The surface that this nanobody covered on HDDC2, a 5'-deoxynucleotidase from Hyalella azteca, was mostly helical: a helix rich in serine and threonine, the loop after it, and parts of neighbouring helices. All structures and effects described here are model predictions, and none has been checked by experiment.

Target sequence: MSNSKNCLEFFKQVSKLKHLERTGWVMKGIPHPETVSGHMYRMAVAAMMLDHSDNVDTNKVLRMCLVHDLAECEVGDITPHCGVSDEDKHKREMSTMSSLTSLLNPPVGSEMFNLLKEYEAQNTPESHLVKDLDKFDMILQAFEYEVSNNKPGWLEEFFLSTEGKFRHPRVMSWVAELKQQRLEFLKSNDPVQSASNSELKVSEK

Starting nanobody: EVQLVESGGGLVQAGGSLRLSCVASGIDFDDDVFAWYRQPPGNERDWVATIGERAIGYADSVKGRFTVSRDNAKNTLYLQMNSLEPEDTATYYCWDYVNDIWGQGTLVTVSS

Computed backbone of the complex, before any changes:
Amino acid sequence: MSNSKNCLEFFKQVSKLKHLERTGWVMKGIPHPETVSGHMYRMAVAAMMLDHSDNVDTNKVLRMCLVHDLAECEVGDITPHCGVSDEDKHKREMSTMSSLTSLLNPPVGSEMFNLLKEYEAQNTPESHLVKDLDKFDMILQAFEYEVSNNKPGWLEEFFLSTEGKFRHPRVMSWVAELKQQRLEFLKSNDPVQSASNSELKVSEK
Amino acid sequence: EVQLVESGGGLVQAGGSLRLSCVASGIDFDDDVFAWYRQPPGNERDWVATIGERAIGYADSVKGRFTVSRDNAKNTLYLQMNSLEPEDTATYYCWDYVNDIWGQGTLVTVSS
Repeated sequence: MSNSKNCLEFFKQVSKLKHLERTGWVMKGIPHPETVSGHMYRMAVAAMMLDHSDNVDTNKVLRMCLVHDLAECEVGDITPHCGVSDEDKHKREMSTMSSLTSLLNPPVGSEMFNLLKEYEAQNTPESHLVKDLDKFDMILQAFEYEVSNNKPGWLEEFFLSTEGKFRHPRVMSWVAELKQQRLEFLKSNDPVQSASNSELKVSEK
Repeated sequence: EVQLVESGGGLVQAGGSLRLSCVASGIDFDDDVFAWYRQPPGNERDWVATIGERAIGYADSVKGRFTVSRDNAKNTLYLQMNSLEPEDTATYYCWDYVNDIWGQGTLVTVSS
């Protein structure tokens, strides 16, 4: 069994994710943006919506969602624009995760570490799906920010950055619906289109 | 090539002490996490202790009797075993947590 002192230290490190604001939103000046833990939580909820027809070990996907960004509690949310090489980022994340998960007795700690290794390798259906969930959660959040701030198209760059990169059919269907709703939002806020829609309602279609 | 080599096993009387060593080569020892496991005759390997950068963990069966330590300058992991009992008889292995590499093992026999 884990020493309770070590478990409490693990909890305290994980707690930093509850306050770590996602770098992409911070860079866009979004006030009070979601934290890394909030992002990971919704990915895990999405994983719970999967079933046998998705051809993955759904419990592994769920656990991988909760593990994949855990190292950010120390290394932060490193983006491609931070000037850190992929190799250096990988080394920092692996070092942090081995250190953190070693606080926990086997098999729990090593299982978490191995889930991160699998995610980083991107060689399994589960790791691919977690990557899709990561991208989907990001563009869903971007749309929600556009709506709540009433700024249609404001975060288009996040949609462009993921275009053509979804692989899993279930996630692709969610993305299609999201894009349709966003299209309707963009059309409803176009002054020319909004004026036309008002006139059409009066004039019958 | 990553290698782990245990030494220091042997025959010891109950109540005695023994110190095991595990020398690592081919790795970045300072940033790694290591563990000791033991395999009693005819049984599965049991976790003994883990040493990482942040903390050390022990199995309940050895807590207070065994101490794991490391000497980064020598790339060496130690297991100090005190108050040994016949139930501690096993082959002891060191394990590189990050690289998933095992040593060859060193036999400890505790006689009554």

Residues are numbered sequentially along each chain, not by an antibody scheme. Every mutation was made in the nanobody, on the running best, which at first was the starting design.

The first mutant combined Asp28Gly in CDR1 with Glu53Pro, Arg54Glu and Tyr58Phe in CDR2. Asp28 and Tyr58 had no stable contacts, and Glu53 grazed the target's Ser99. Arg54 formed a salt bridge with the target's Glu74, hydrogen-bonded to Ser99 and lay against Ser99, Leu100 and Leu103. The combination was predicted to be damaging, and the mutant could not be placed reliably. A negative charge facing Glu74 was a plausible cause, though the other mutations may have contributed.

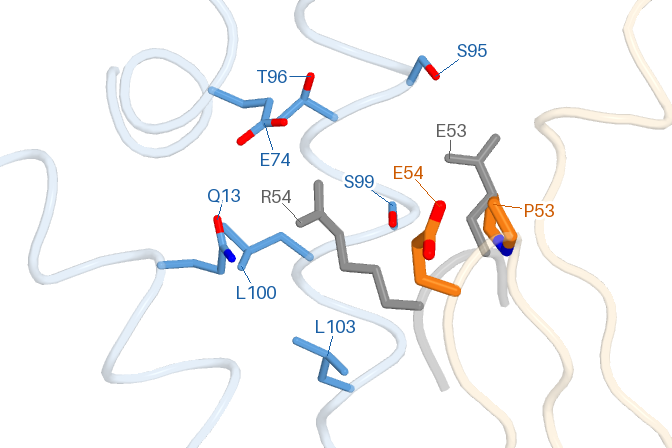
Arg54Glu and Glu53Pro near the target's Glu74, Ser99 and Leu103, with old side chains gray, new ones orange and target residues blue. Only one of the repeated predictions is pictured each time, with dashes for its possible hydrogen bonds; some don't hold up in repeat predictions, and the text doesn't count them.

Ile56Ser shortened a CDR2 residue that only brushed the target's Asn6. The modelled interface deteriorated, leaving no dependable pose. So faint a contact did not explain the loss.

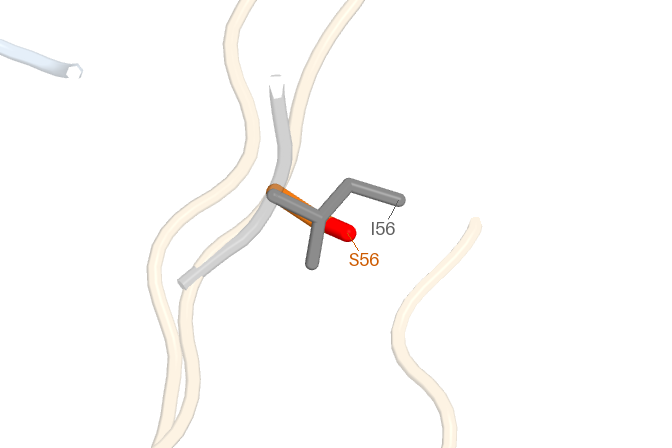
Ile56Ser laid onto the earlier pose, with no target residue close enough to be drawn.

Asp31Ser, at a CDR1 position without lasting contacts, was paired with Arg54Gly at the salt bridge to the target's Glu74. This was predicted to be harmful, and the binding mode became uncertain. Glycine offers neither arginine's charge nor its long aliphatic stem, which made it the likelier culprit.

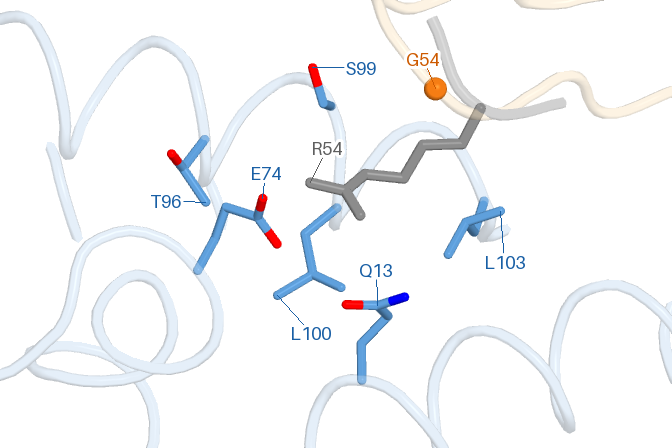
Arg54Gly beside the target's Glu74, Ser99, Leu100 and Leu103.

Tyr97Gly removed a CDR3 ring that rested against the target's Ser98, Ser110 and Phe113. The tyrosine also hydrogen-bonded to Thr101 and to the backbone of Gly109 and Ser110. The mutation was predicted to be damaging, with no reliable placement. Presumably this spot between helices needed the ring, its hydroxyl or both.

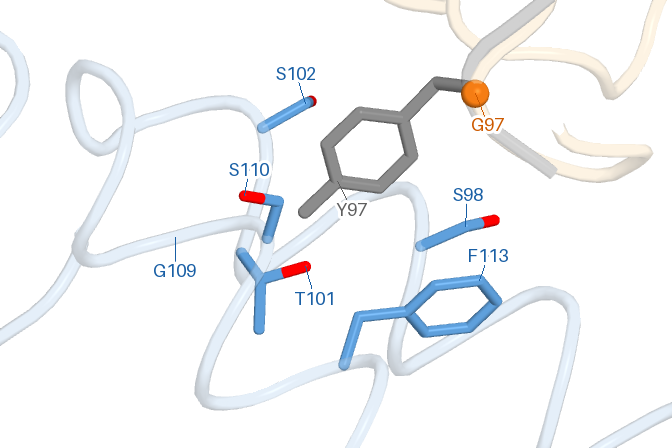
Tyr97Gly laid onto the earlier pose, near the target's Thr101, Ser110 and Phe113.

Arg54Gly was then combined with Asp28Gln, again changing the partner of the target's Glu74 along with a residue that had no stable contact. The modelled interface deteriorated and the pose was unresolved. Two different companions had now given the same result, pointing toward the missing arginine.

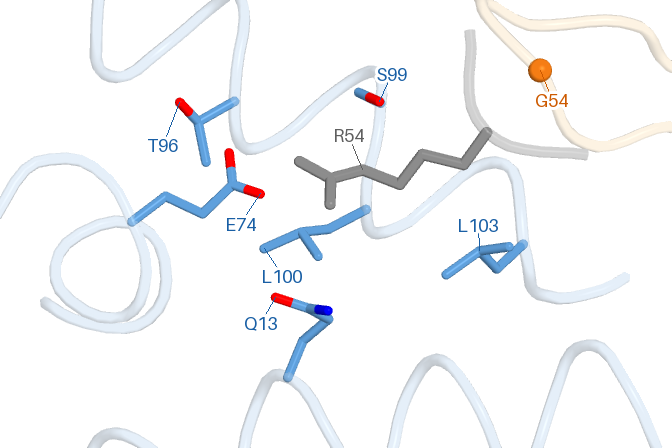
Arg54Gly laid onto the earlier pose, facing the target's Glu74, Ser99 and Leu103.

Thr50Tyr enlarged a CDR2 residue that skimmed the target's Ser102, while Tyr97Ile replaced the ring beside its Thr101 and Phe113. Together they were predicted to be harmful, and no trustworthy complex emerged. Crowding at position 50 and lost hydrogen bonds at position 97 were both possible reasons.

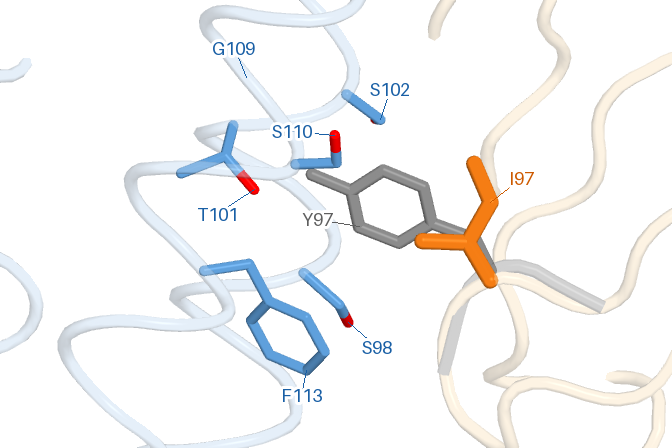
Tyr97Ile laid onto the earlier pose, near the target's Ser98, Thr101 and Phe113.

Tyr97Ile was next made alone, at the same contact with the target's Thr101, Gly109 and Ser110. It was predicted to be damaging by itself, again without a settled pose. Hydrophobic bulk was apparently insufficient, since isoleucine has neither a flat ring nor a hydrogen-bonding tip.

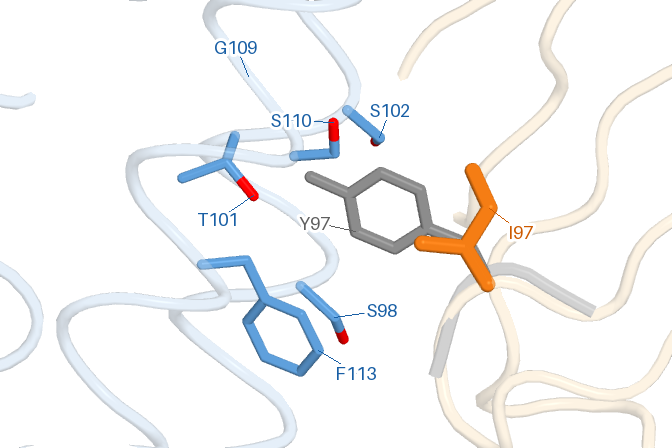
Tyr97Ile laid onto the earlier pose, beside the target's Thr101, Gly109 and Ser110.

Another mutant carried Thr50Tyr, Glu53Arg, Arg54Lys and Val98Ile. Besides Arg54 with its salt bridge, these residues made only light contacts: Thr50 with the target's Ser102, Glu53 with its Ser99, and Val98 in CDR3 with its Ser98, Phe113 and Lys117. The modelled interface deteriorated, and placement was unreliable. Lysine keeps the charge but lacks arginine's broad hydrogen-bonding head, although its effect could not be separated from the rest.

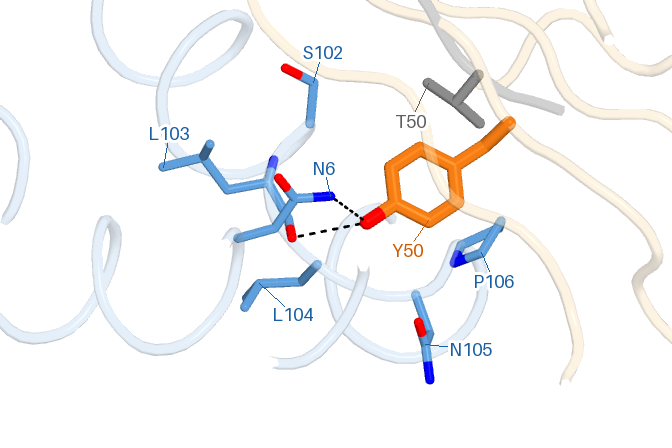
Thr50Tyr near the target's Ser102, Leu104 and Pro106.

Arg54Ser changed only the residue that reached the target's Glu74, Ser99 and nearby leucines. It was predicted to be harmful and gave no well-defined pose. This isolated the importance of position 54: serine is polar, but was probably too short to cover the leucines and had no charge for Glu74.

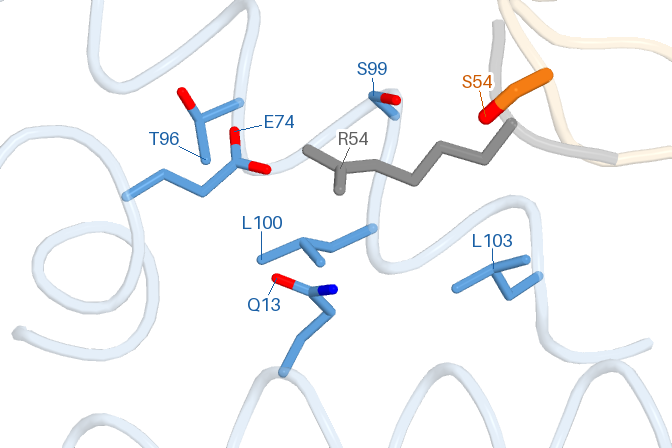
Arg54Ser laid onto the earlier pose, opposite the target's Glu74, Ser99 and Leu100.

Gly52Leu, Arg54Val, Ile56Gln and Val98Gln came together. Arg54 held the salt bridge, while Gly52 grazed the target's Ser102, Ile56 its Asn6, and Val98 its Ser98, Phe113 and Lys117. The set was predicted to be damaging, and the nanobody's position became doubtful. Losing the arginine could have sufficed, so little was learned about the others.

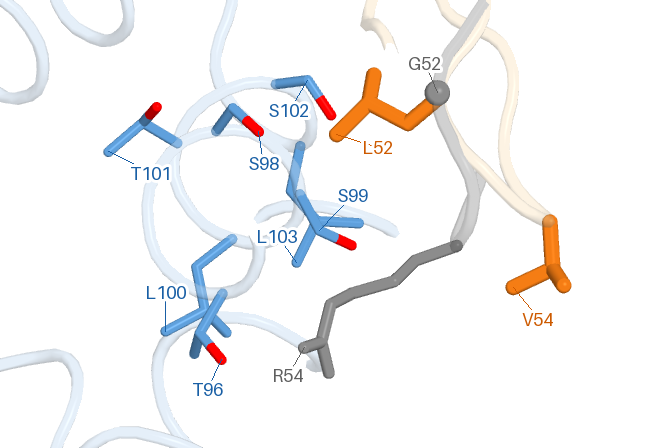
Arg54Val and Gly52Leu laid onto the earlier pose, along the target's Ser99, Ser102 and Leu103.

Val33Leu lengthened a CDR1 side chain lying against the target's Ser98 and Ser102, and Tyr97Phe removed the hydroxyl near its Thr101, Gly109 and Ser110. The modelled interface deteriorated, with no credible pose. Phenylalanine cannot make tyrosine's side-chain hydrogen bonds, but leucine might equally have crowded the helix.

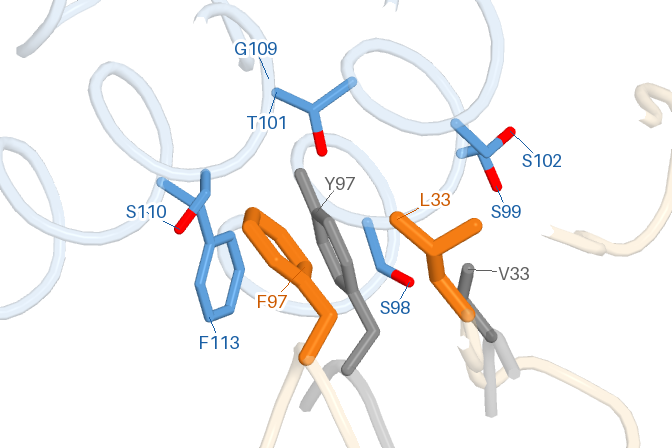
Tyr97Phe and Val33Leu near the target's Ser98, Thr101 and Ser102.

Asp31Thr, Val33Ser, Thr50Gln and Gly57Val were then introduced together. Asp31 had no stable partner, Val33 sat against the target's Ser98 and Ser102, Thr50 skimmed its Ser102, and Gly57 in CDR2 brushed its Asn6. The combination was predicted to be advantageous and became the running best.

Ser33 now hydrogen-bonded to the target's Ser98 and Ser102. Gln50 lay against Ser102 and hydrogen-bonded to the backbone of Ser102 and Leu104. Thr31 lightly met the target's Ser95, and Val57 its Asn6, Ser102, Leu103 and Asn105. Giving a polar helix polar partners probably helped, though this mutant alone could not divide the credit.

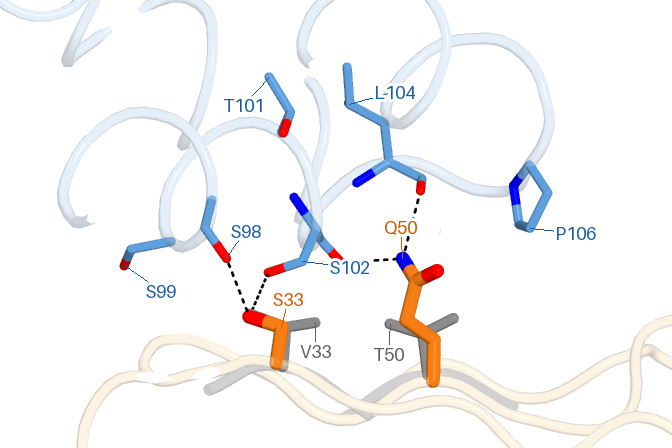
Val33Ser and Thr50Gln facing the target's Ser98, Ser102 and Leu104.

Gln50Thr reversed one of those mutations, at the residue bonded to the target backbone at Ser102 and Leu104. The reversal was predicted to be harmful. Threonine still lay against the target's Ser102 but made no hydrogen bonds to that backbone. The nanobody's Tyr97 also lost its packing against Ser102, while its Val57 gained packing against Leu103. Glutamine therefore contributed in its own right, probably because its longer side chain brought an amide to the backbone at the helix end. It was kept.

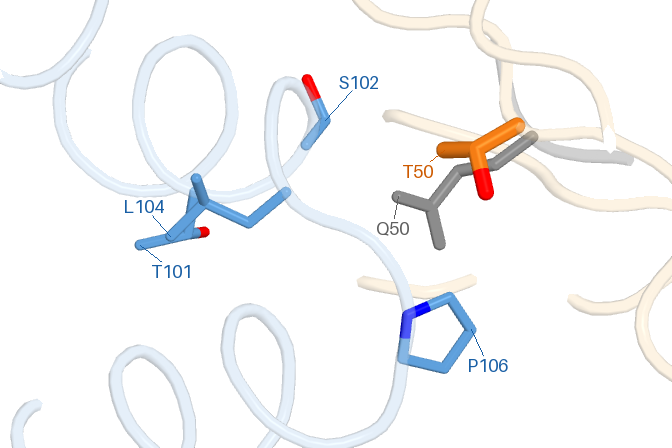
Gln50Thr beside the target's Ser102, Leu104 and Pro106.

Arg54Met, Ala55Leu, Val57His and Tyr97His formed the next mutant. Arg54 bridged to the target's Glu74, and Tyr97 bonded to its Thr101, Gly109 and Ser110. Ala55 and Val57 made glancing contacts around its Asn6 and Leu103. The modelled interface deteriorated severely, and no pose could be trusted. Methionine lacks the charge and histidine the reach of the residues they replaced, so both anchors were probably compromised at once.

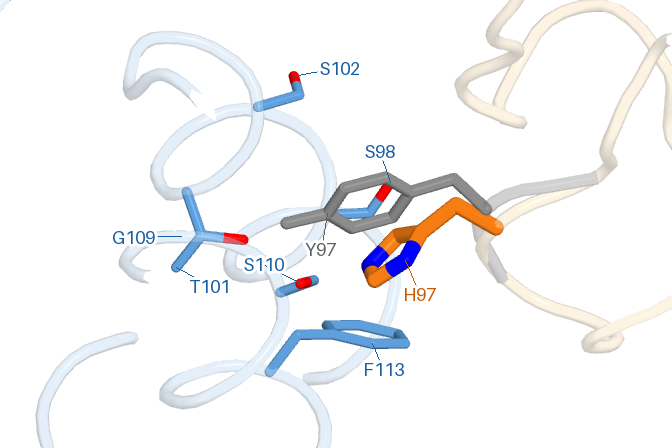
Tyr97His laid onto the earlier pose, near the target's Thr101, Ser110 and Phe113.

Gln50His and Arg54Leu altered the partners of the target's Ser102 and Leu104 backbone and of its Glu74. The pair was predicted to be highly damaging, leaving the complex ill-defined. Leucine could not form the salt bridge, and a rigid histidine ring may not have reproduced glutamine's bonding geometry.

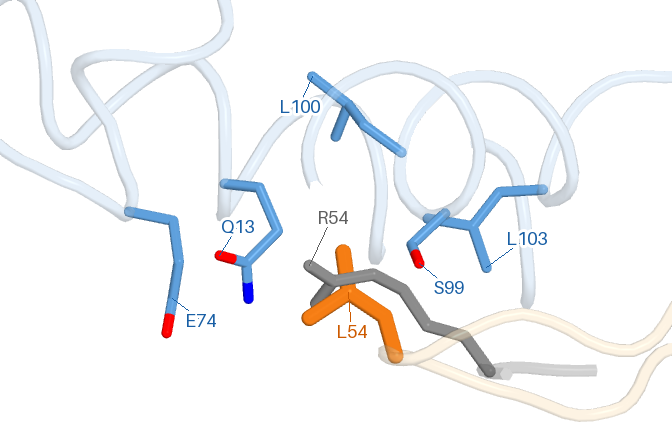
Arg54Leu near the target's Glu74, Leu100 and Leu103.

Val98Asn changed a residue that, in the running best, rested against the target's Phe113 and hydrogen-bonded through its own backbone to Lys117. This single mutation was predicted to be strongly advantageous and was carried forward. Asn98 kept those contacts and added a hydrogen bond to the target's Ser98, while the nanobody's Ser33 gained a bond to that serine's backbone. A compact amide seemed to suit this spot by engaging the polar helix without giving up the aromatic neighbour.

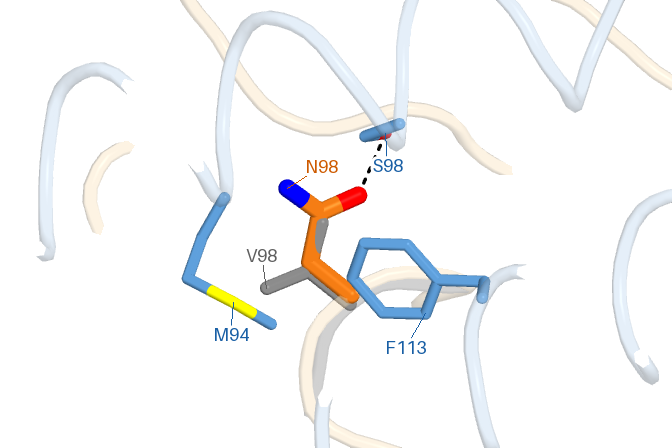
Val98Asn among the target's Met94, Ser98 and Phe113.

Ala55Gly and Ile56Ser trimmed adjacent CDR2 residues. Ala55 grazed the target's Asn6 and Leu103, and Ile56 by now had no stable contact. The pair was predicted to be helpful and became the running best. Gly55 still brushed Leu103, and the backbone of Ser56 hydrogen-bonded to the target's Asn6. Elsewhere, the backbone of Ser33 gained a bond to the target's Ser98, and Glu53 lost one to its Ser99.

Ile56Ser alone had been predicted to harm the starting design, so its effect apparently depended on context. Glycine may have let the loop adjust, or the earlier mutations may have changed its setting.

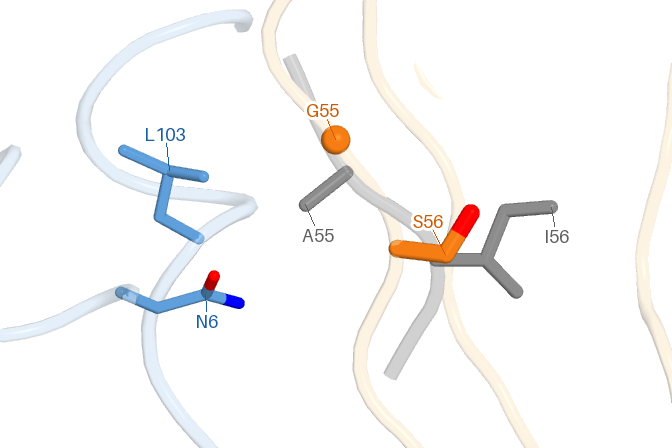
Ala55Gly and Ile56Ser near the target's Asn6 and Leu103.

That mutant was the best overall, with a confidently modelled interface predicted to be far better than the starting one. It carried Asp31Thr, Val33Ser, Thr50Gln, Ala55Gly, Ile56Ser, Gly57Val and Val98Asn.

Final nanobody: EVQLVESGGGLVQAGGSLRLSCVASGIDFDTDSFAWYRQPPGNERDWVAQIGERGSVYADSVKGRFTVSRDNAKNTLYLQMNSLEPEDTATYYCWDYNNDIWGQGTLVTVSS

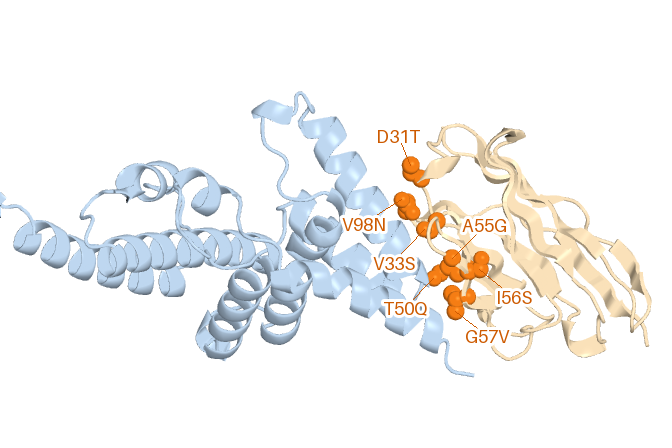
The whole final complex, with the target pale blue, the nanobody pale orange and side chains that differ from the start as orange spheres.

Overall, the predictions favored keeping two nanobody anchors: Arg54, long and positive, for the target's Glu74, Ser99 and adjacent leucines, and Tyr97, with ring and hydroxyl, for its Thr101, Gly109, Ser110 and Phe113. Around them, they favored polar side chains of suitable reach: Gln50 for the target backbone at Ser102 and Leu104, Asn98 for its Ser98 and, with less direct evidence, Ser33 for its Ser98 and Ser102. Small residues at positions 55 and 56 were favored only as a pair in the improved design. The unchanged framework Trp47 covered the target's Asn105 and Pro106, and Asp28 ended in a salt bridge with its Lys91, though neither was tested alone.

The predictions argued against shortening Gln50 to threonine and against replacing either anchor, since every mutant that did so fared worse. Added bulk at positions 33 and 52, or a ring at 50, was also suspect, but was only ever tried alongside the loss of an anchor.